A tryptophan, the largest of the amino acids, projects from a helix at the binding site of this target, a 2'-5' RNA ligase family protein from Coprobacillaceae. A second helix and nearby loops complete the surface, which faces a three-helix minibinder of 80 residues. All structures and binding effects described here are computed, and would need experiments to confirm them.

Target sequence: MYHLSLYFDEKTTKQLQTYQIHLSQSLKPTVHLTLIRFDSHHLDWIIQELDNLLKEYRIFELYFVSLGSLQAKHLFIQPVYHASLHDLMKKIDLIIKCDPSVHLSSYYQFLNWLPHVTIARNQNRQQITQNFSLLNQQFKPFKGKVTQIRLTHLQPYQEIKVWNLR

Starting binder sequence: SEAEIIRNLQEELDFYGLTGPAREALIRAYKDNLRAYFDLMDAEERSGGSRRSRREVRRRRREFLDAYAVALRELRKVLQ

The predicted pose of the binder on its target:
Amino acid sequence: MYHLSLYFDEKTTKQLQTYQIHLSQSLKPTVHLTLIRFDSHHLDWIIQELDNLLKEYRIFELYFVSLGSLQAKHLFIQPVYHASLHDLMKKIDLIIKCDPSVHLSSYYQFLNWLPHVTIARNQNRQQITQNFSLLNQQFKPFKGKVTQIRLTHLQPYQEIKVWNLR
Amino acid sequence: SEAEIIRNLQEELDFYGLTGPAREALIRAYKDNLRAYFDLMDAEERSGGSRRSRREVRRRRREFLDAYAVALRELRKVLQ
């Protein structure tokens, strides 16, 4: 299982981390926005195409505007879905979709994607209610900078490739 | 299914606003690539390890690699 995710500059990372709730879990990876999860039999070819796209890709901003809950077990911060994020996701989606082996899995669904940064995981319903109320009192929209993209494997955890944006 | 995969591709290309000959060339290349991959999977599944069946798998792999290269080339035109 591979993940392709956005990472942020130090200032943005610290801002997101002020909302993060630690429940004795490993914090790897740090706060991030996952673009896509996929499997592939031809990962080296996908990496080559991603390298062509991303090696000169420019730093861009996101506007983090809302606090939300996913499946009543996860809390997240959501950015505005504007052209910069859409254009990147389009190119990545089409590159990955070119590998037929990706379609052997059913979890790849671009049109139903909700961009988010998870700030709490594995909460029960009481924790979700309490933590959402607390964080919602403090939350203010803010701009962040996307400065890095990482390709990772999860079992076992491994960083396969890192692209630093320019 | 192949038909479902291609329908999803067409819907995404519509969402992206991609039209014209480059779109049609991409869809055709993508279909050929999917077919070549599934033919390779069938040959691999049917292989009993014989010299003849191993040659068939190698031929299908070459055909898939060629079709994938074509699909990547058409994709790069679309993404320019």
């Amino acid at each position: 299982m591979y993940h392709l995710s956005l990472y942020f500059d130090e200032k943005t990372t610290k801002q997101l981390q002020t909302y993060q709730i630690h429940l004795s879990q490993s914090l790897k990876p740090t706060v991030h926005l996952t673009l896509i999860r996929f499997d592939s039999h031809h990962l080296d070819w996908i990496i080559q195409e991603l390298d062509n796209l991303l090696k000169e890709y420019r730093i861009f901003e996101l506007y983090f505007v809302s606090l939300g809950s996913l499946q009543a077990k996860h809390l997240f911060i959501q950015p505005v879905y504007h052209a910069s994020l859409h254009d990147l996701m389009k190119k990545i989606d089409l590159i990955i979709k070119c590998d037929p082996s990706v379609h052997l899995s059913s979890y790849y669904q671009f049109l139903n994607w909700l961009p988010h940064v998870t700030i709490a995981r594995n909460q029960n319903r009481q924790q979700i209610t309490q933590n959402f109320s607390l964080l919602n009192q403090q939350f203010k929209p803010f701009k962040g900078k996307v400065t890095q993209i990482r390709l990772t494997h999860l079992q076992p955890y491994q960083e396969i490739k890192v692209w630093n944006l320019r | 299914s192949e038909a479902e995969i291609i329908r999803n591709l067409q819907e995404e290309l519509d969402f992206y606003g991609l039209t014209g000959p480059a779109r049609e060339a991409l869809i055709r290349a993508y279909k050929d690539n999917l077919r070549a991959y599934f033919d390779l999977m069938d040959a691999e599944e049917r292989s009993g390890g014989s010299r003849r069946s191993r040659r068939e798998v190698r031929r299908r792999r070459r055909e898939f690699l060629d079709a994938y290269a074509v699909a990547l080339r058409e994709l790069r035109k679309v993404l320019q």

Each step makes one or more swaps in the binder and compares the result with the current lead, the best design up to that point.

## Step 1: F15Y

Binder Phe15, on helix 1, rests against target His86, Phe110 and Leu111. Should the binder carry F15Y, its predicted affinity holds about steady. Tyrosine meets the same residues, suggesting that the ring does the work and the added hydroxyl matters little. The starting design remains the lead.

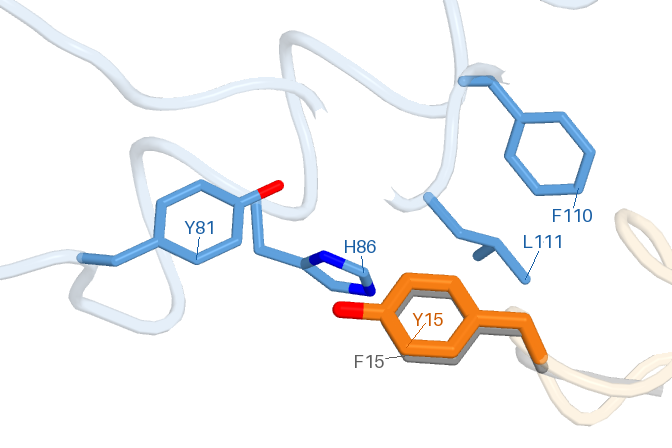
F15Y, with the old side chain in gray, the new one in orange, and target Tyr81, His86, Phe110 and Leu111 in blue. Here and below, any dashes link polar atoms that lie close in one sampled model; only those that persist from model to model count as bonds in the text.

## Step 2: Y16H

The neighboring binder residue, Tyr16, touches target His86, Lys90, Leu94 and Phe110 and hydrogen bonds to Asp93. With Y16H, modelled binding deteriorates sharply. The variant cannot be placed reliably on the target, so its contacts are unknown. Histidine may be too short to reach the aspartate and too polar to replace the tyrosine ring.

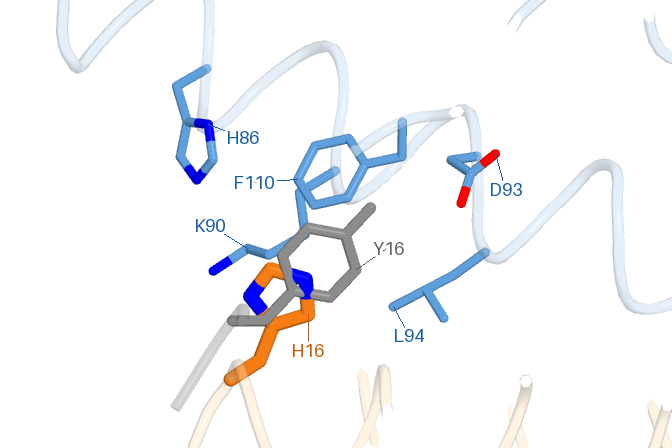
Y16H beside target His86, Lys90, Asp93, Leu94 and Phe110.

## Step 3: Y16M, Y30L and L75A

Here binder Tyr16 changes along with Tyr30 and Leu75. Tyr30, on helix 2, touches target Lys97 and Cys98 and hydrogen bonds to His103 and the Lys97 backbone; Leu75, on helix 3, meets target Leu94 and Ile95. If Y16M, Y30L and L75A are engineered in, the target is expected to find the binder a looser partner.

Met16 retains only target Lys90 and Phe110, Leu30 only Cys98, and Ala75 only Leu94. Lost hydrogen bonds and thinner packing probably both contribute, but no single swap can be blamed.

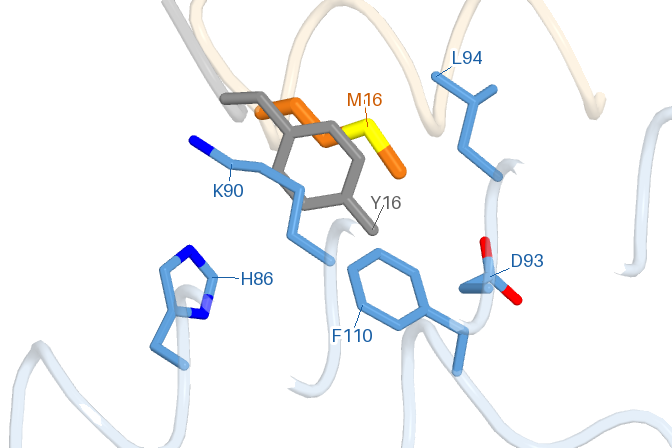
Y16M near target His86, Lys90, Asp93, Leu94 and Phe110.

## Step 4: Y37W

Binder Tyr37, on helix 2, hydrogen bonds to target His41 and lies against His42, Pro100 and Ser101. For the Y37W variant, the computed strength of binding stays much the same. Tryptophan keeps these neighbors but gives up the hydrogen bond, which its broader ring may offset. The swap is not kept.

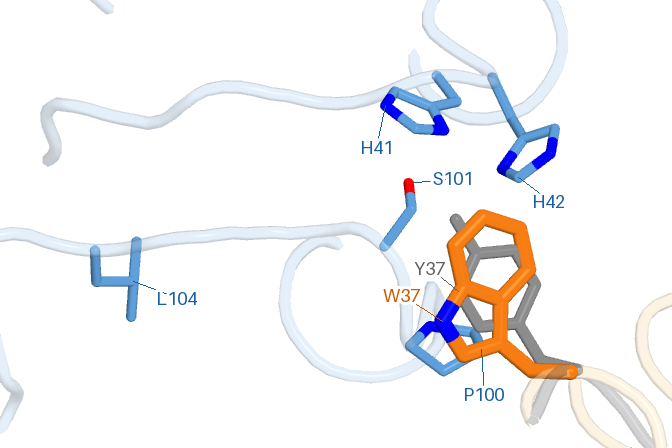
Y37W among target His41, His42, Pro100, Ser101 and Leu104.

## Step 5: L79Q

Near the end of helix 3, binder Leu79 contacts target Lys91 and Ile95. The prediction for L79Q is a large loss of binding. Glutamine still touches Lys91 and even hydrogen bonds to its backbone, but leaves Ile95. A polar amide must shed water to enter an interface, and the new bond apparently does not repay that cost.

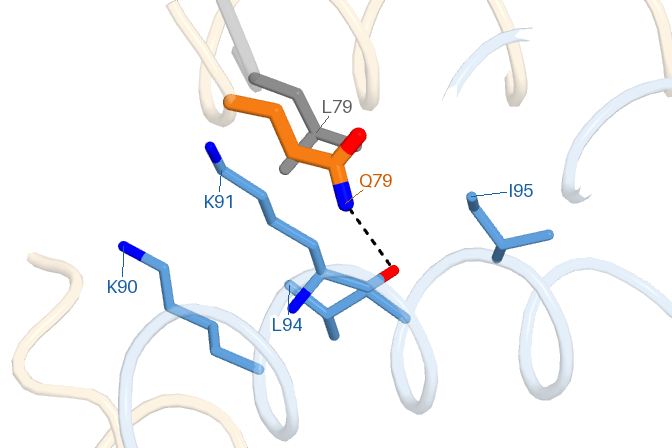
L79Q beside target Lys90, Lys91, Leu94 and Ile95.

## Step 6: L79E

The same binder leucine, next to target Lys91 and Ile95, now becomes glutamate. L79E greatly lowers predicted affinity, and no dependable model of the complex emerges. Although a nearby lysine could in principle pair with an acid, both polar replacements suggest that this position needs a nonpolar side chain.

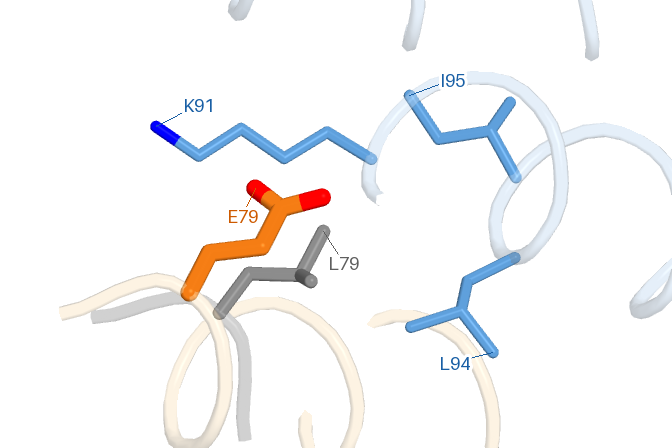
L79E beside target Lys91, Leu94 and Ile95.

## Step 7: I5R, E12L and M41Q

On helix 1, binder Ile5 touches target His103, while binder Glu12 meets target Phe110 and Leu111, forms a salt bridge with Lys97 and sits near the like charge of Asp93. Binder Met41, on helix 2, touches target Leu104. Should the binder carry I5R, E12L and M41Q, its affinity is predicted to rise, and this variant becomes the current lead.

Arg5 hydrogen bonds to the target backbone at Pro100 and Val102, Leu12 lies against target Leu94, Lys97 and Phe110, and Gln41 makes no lasting contact. Trading charge repulsion for nonpolar packing at position 12 is a plausible reason, though the swaps are not tested separately.

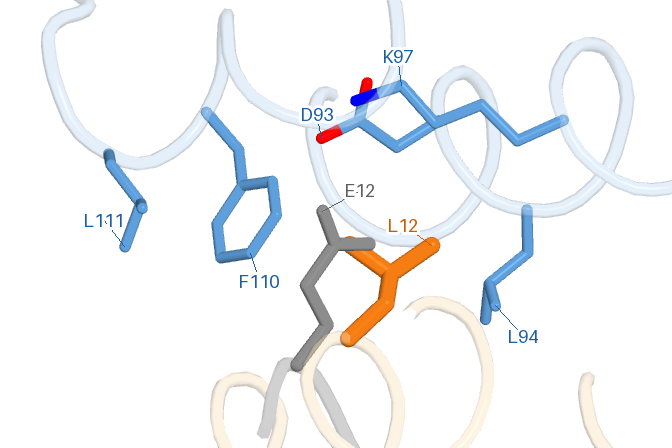
E12L among target Asp93, Leu94, Lys97, Phe110 and Leu111.

## Step 8: N33L

In the current lead, Asn33 on helix 2 touches target Pro100. With N33L, modelled binding improves, and the swap is carried forward. Leucine meets the same proline, whose nonpolar ring probably suits a hydrocarbon better than an amide. Other contacts shift too: binder Leu13 regains target Leu94, while binder Leu79 loses target Ile95.

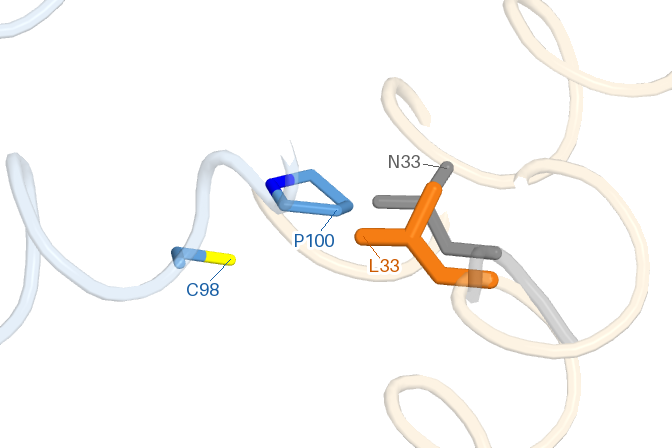
N33L beside target Cys98 and Pro100.

## Step 9: F15Y

Binder Phe15 now rests on target His86 and Phe110. If F15Y is engineered into this lead, the target is expected to find it an essentially unchanged partner. Tyrosine keeps those contacts, so the hydroxyl again seems tolerated without being useful. Phenylalanine stays.

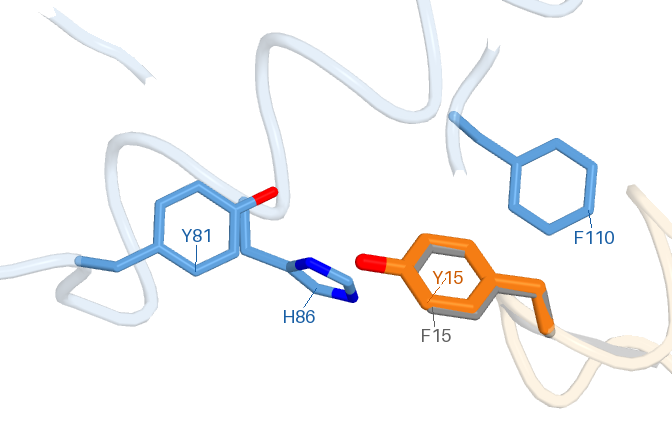
F15Y near target Tyr81, His86 and Phe110.

## Step 10: Y68Q

Binder Tyr68, on helix 3, sits against target His42, Trp45 and Asp99. For the Y68Q variant, the computed strength of binding shrinks markedly. Glutamine retains only Trp45, and binder Leu65 and Ala69 lose their hold on that tryptophan. The tyrosine ring appears to support the packing of this whole stretch of helix.

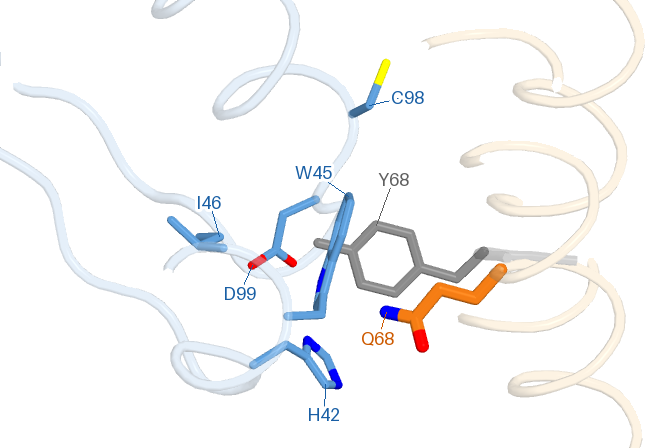
Y68Q among target His42, Trp45, Ile46, Cys98 and Asp99.

## Step 11: L40W

Binder Leu40, on helix 2, has no persistent contact with the target. The prediction for L40W is a loss of binding. Tryptophan reaches target His42, and helix 1 gains contacts, while binder Tyr30 loses target Cys98. The bulky ring may shift how the binder sits, but the contacts do not clearly explain the result.

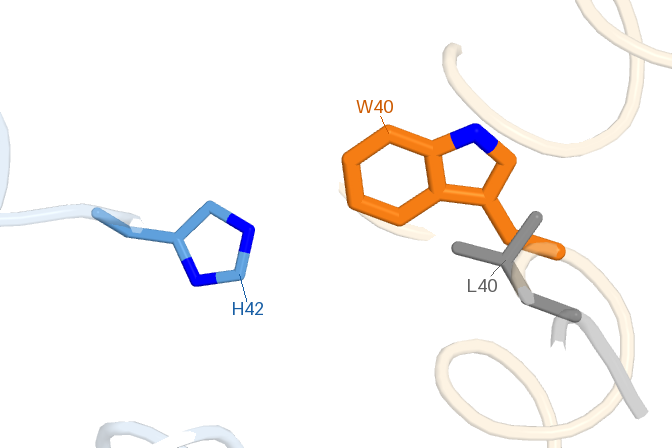
L40W beside target His42.

## Step 12: L12F

In the current lead, Leu12 touches target Asp93, Leu94 and Phe110. L12F lowers predicted affinity steeply. Phenylalanine adds target Lys90 and Lys97, but binder Tyr16 loses its packing and hydrogen bond with Asp93. The larger ring probably crowds that tyrosine, gaining contacts at the expense of a more valuable one.

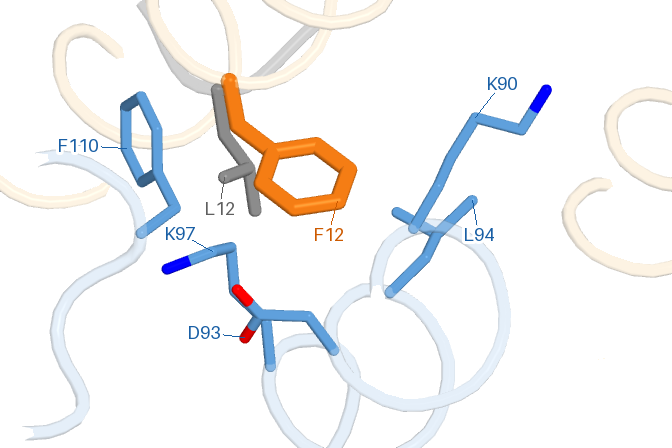
L12F among target Lys90, Asp93, Leu94, Lys97 and Phe110.

## Step 13: F15Y, E45A and L72V

Binder Phe15 touches target His86 and Phe110, binder Glu45 on helix 2 has no regular target partner, and binder Leu72 on helix 3 meets target Trp45 and Glu49. Should the binder carry F15Y, E45A and L72V, its affinity is predicted to fall.

Tyr15 adds target Leu111, Ala45 stays out of contact, and Val72 keeps Glu49 but no longer reaches Trp45. Since F15Y alone is neutral, the shorter valine is a likely cause, although E45A cannot be excluded.

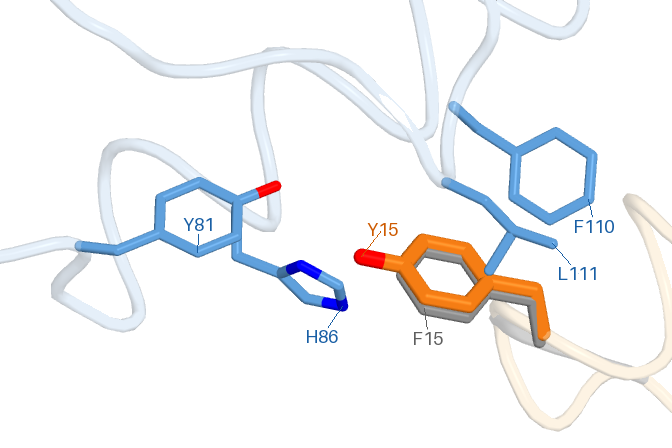
F15Y beside target Tyr81, His86, Phe110 and Leu111.

## Step 14: E2I, L40W and Y68Q

Binder Glu2, on helix 1, and Leu40 make no stable target contact, whereas Tyr68 meets target His42, Trp45 and Asp99. With E2I, L40W and Y68Q, modelled binding deteriorates severely.

Ile2 remains unengaged and Trp40 touches target His42. Gln68 hydrogen bonds to target Trp45 and the Cys98 backbone, yet binder Leu65 and Ala69 again leave Trp45. The result fits the separate losses from L40W and Y68Q.

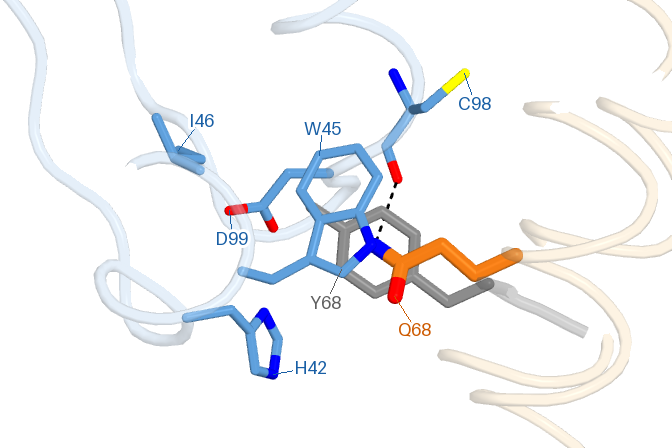
Y68Q near target His42, Trp45, Ile46, Cys98 and Asp99.

## Step 15: L33R

Binder Leu33 lies on target Pro100. If L33R is engineered in, the target is expected to find the binder a looser partner. Arginine keeps the proline contact and hydrogen bonds to the target Cys98 backbone, but binder Phe64 loses target His42 and Pro100. As with asparagine, a polar group seems to suit this spot less well than leucine does.

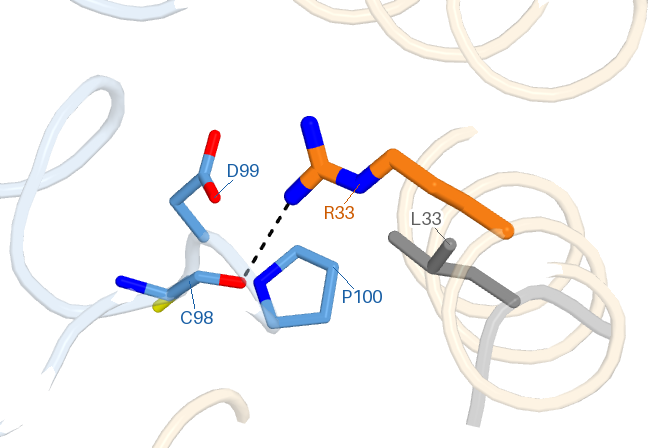
L33R beside target Cys98, Asp99 and Pro100.

## Step 16: F15Y, S50G and L72V

Binder Phe15 contacts target His86 and Phe110, binder Leu72 contacts target Trp45 and Glu49, and Ser50 lies in a binder loop with no lasting target contact. For the variant with F15Y, S50G and L72V, the computed strength of binding shrinks greatly.

Tyr15 keeps its neighbors and Gly50 gains none. Val72 again misses Trp45, and binder Tyr68 loses target His42 and Asp99. Valine may weaken helix 3 packing while glycine loosens the loop, but their shares cannot be separated.

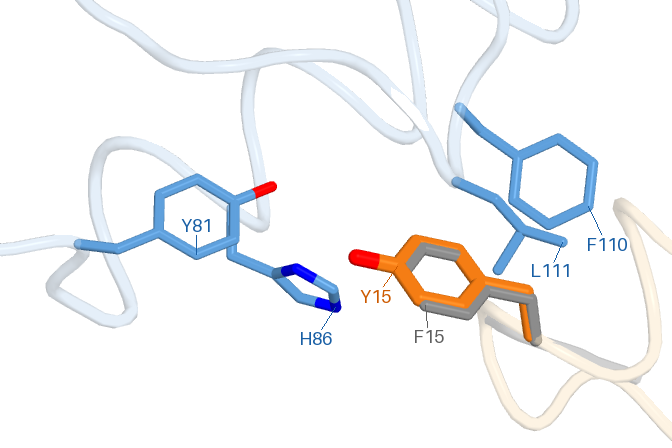
F15Y among target Tyr81, His86, Phe110 and Leu111.

## Step 17: Q10E, F15Y and Y68Q

Binder Gln10, on helix 1, has no consistent target partner; Phe15 meets target His86 and Phe110, and Tyr68 meets target His42, Trp45 and Asp99. The prediction for Q10E, F15Y and Y68Q together is a loss of binding.

Glu10 stays unengaged, Tyr15 adds target Leu111, and Gln68 hydrogen bonds to target Trp45 and the Cys98 backbone. Removing the ring at position 68 probably drives the decline. Why it is milder than with Y68Q alone is unclear.

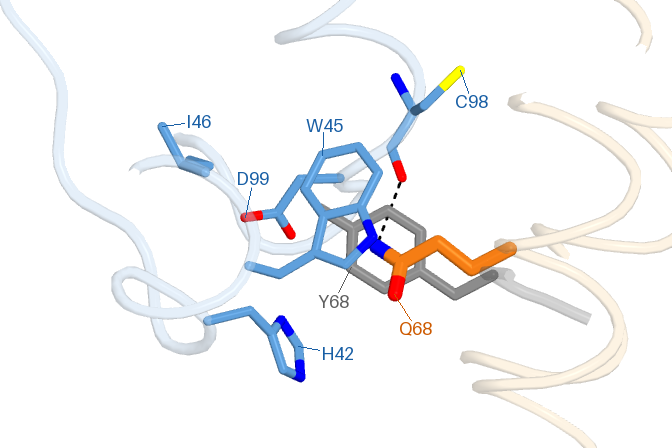
Y68Q beside target His42, Trp45, Ile46, Cys98 and Asp99.

## Step 18: Y68R

Binder Tyr68, against target His42, Trp45 and Asp99, now becomes arginine. Y68R lowers predicted affinity by a wide margin. Arginine touches only Trp45 and forms no salt bridge with Asp99, while binder Leu65 and Ala69 lose the tryptophan. A long, flexible side chain apparently cannot stand in for the aromatic ring.

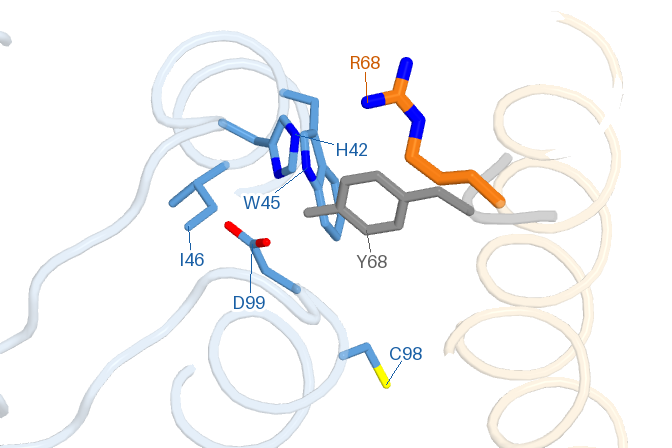
Y68R among target His42, Trp45, Ile46, Cys98 and Asp99.

## What the target wants from a binder

The best design overall is the lead from step 8, which carries I5R, E12L, N33L and M41Q. It is predicted to bind far better than the starting design, and its interface is modelled with confidence.

Final binder sequence: SEAERIRNLQELLDFYGLTGPAREALIRAYKDLLRAYFDLQDAEERSGGSRRSRREVRRRRREFLDAYAVALRELRKVLQ

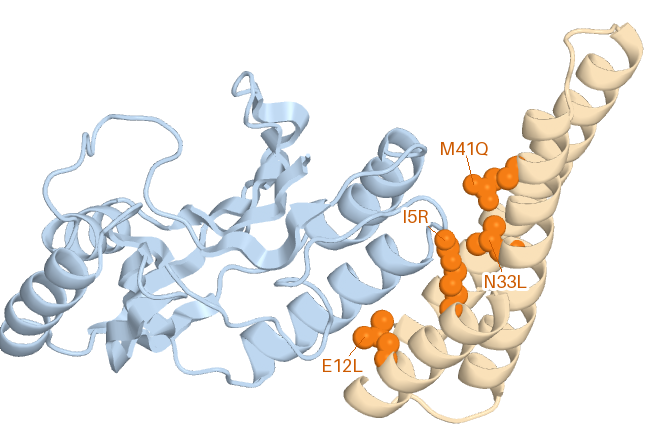
The final complex, with the target in pale blue, the binder in pale orange and the side chains that differ from the start as orange spheres.

The predictions favor two tyrosine anchors on the binder: Tyr16, hydrogen bonded to target Asp93, and Tyr68, set against target His42 and Trp45. Around them they favor leucine, at position 33 on target Pro100, at 79 beside target Lys91 and at 12 next to target Asp93 and Leu94. Leucine also seems preferable at 72, where it reaches target Trp45, although that evidence comes only from combined swaps, as does the support for binder Arg5. Position 15 accepts phenylalanine or tyrosine, and position 37 tyrosine or tryptophan.

The predictions disfavor replacing the anchors with smaller or flexible side chains, placing polar groups at 33 or 79, and adding aromatic bulk at 12 or 40. On this surface, an extra hydrogen bond or contact is seldom expected to pay if it disturbs the packing already in place.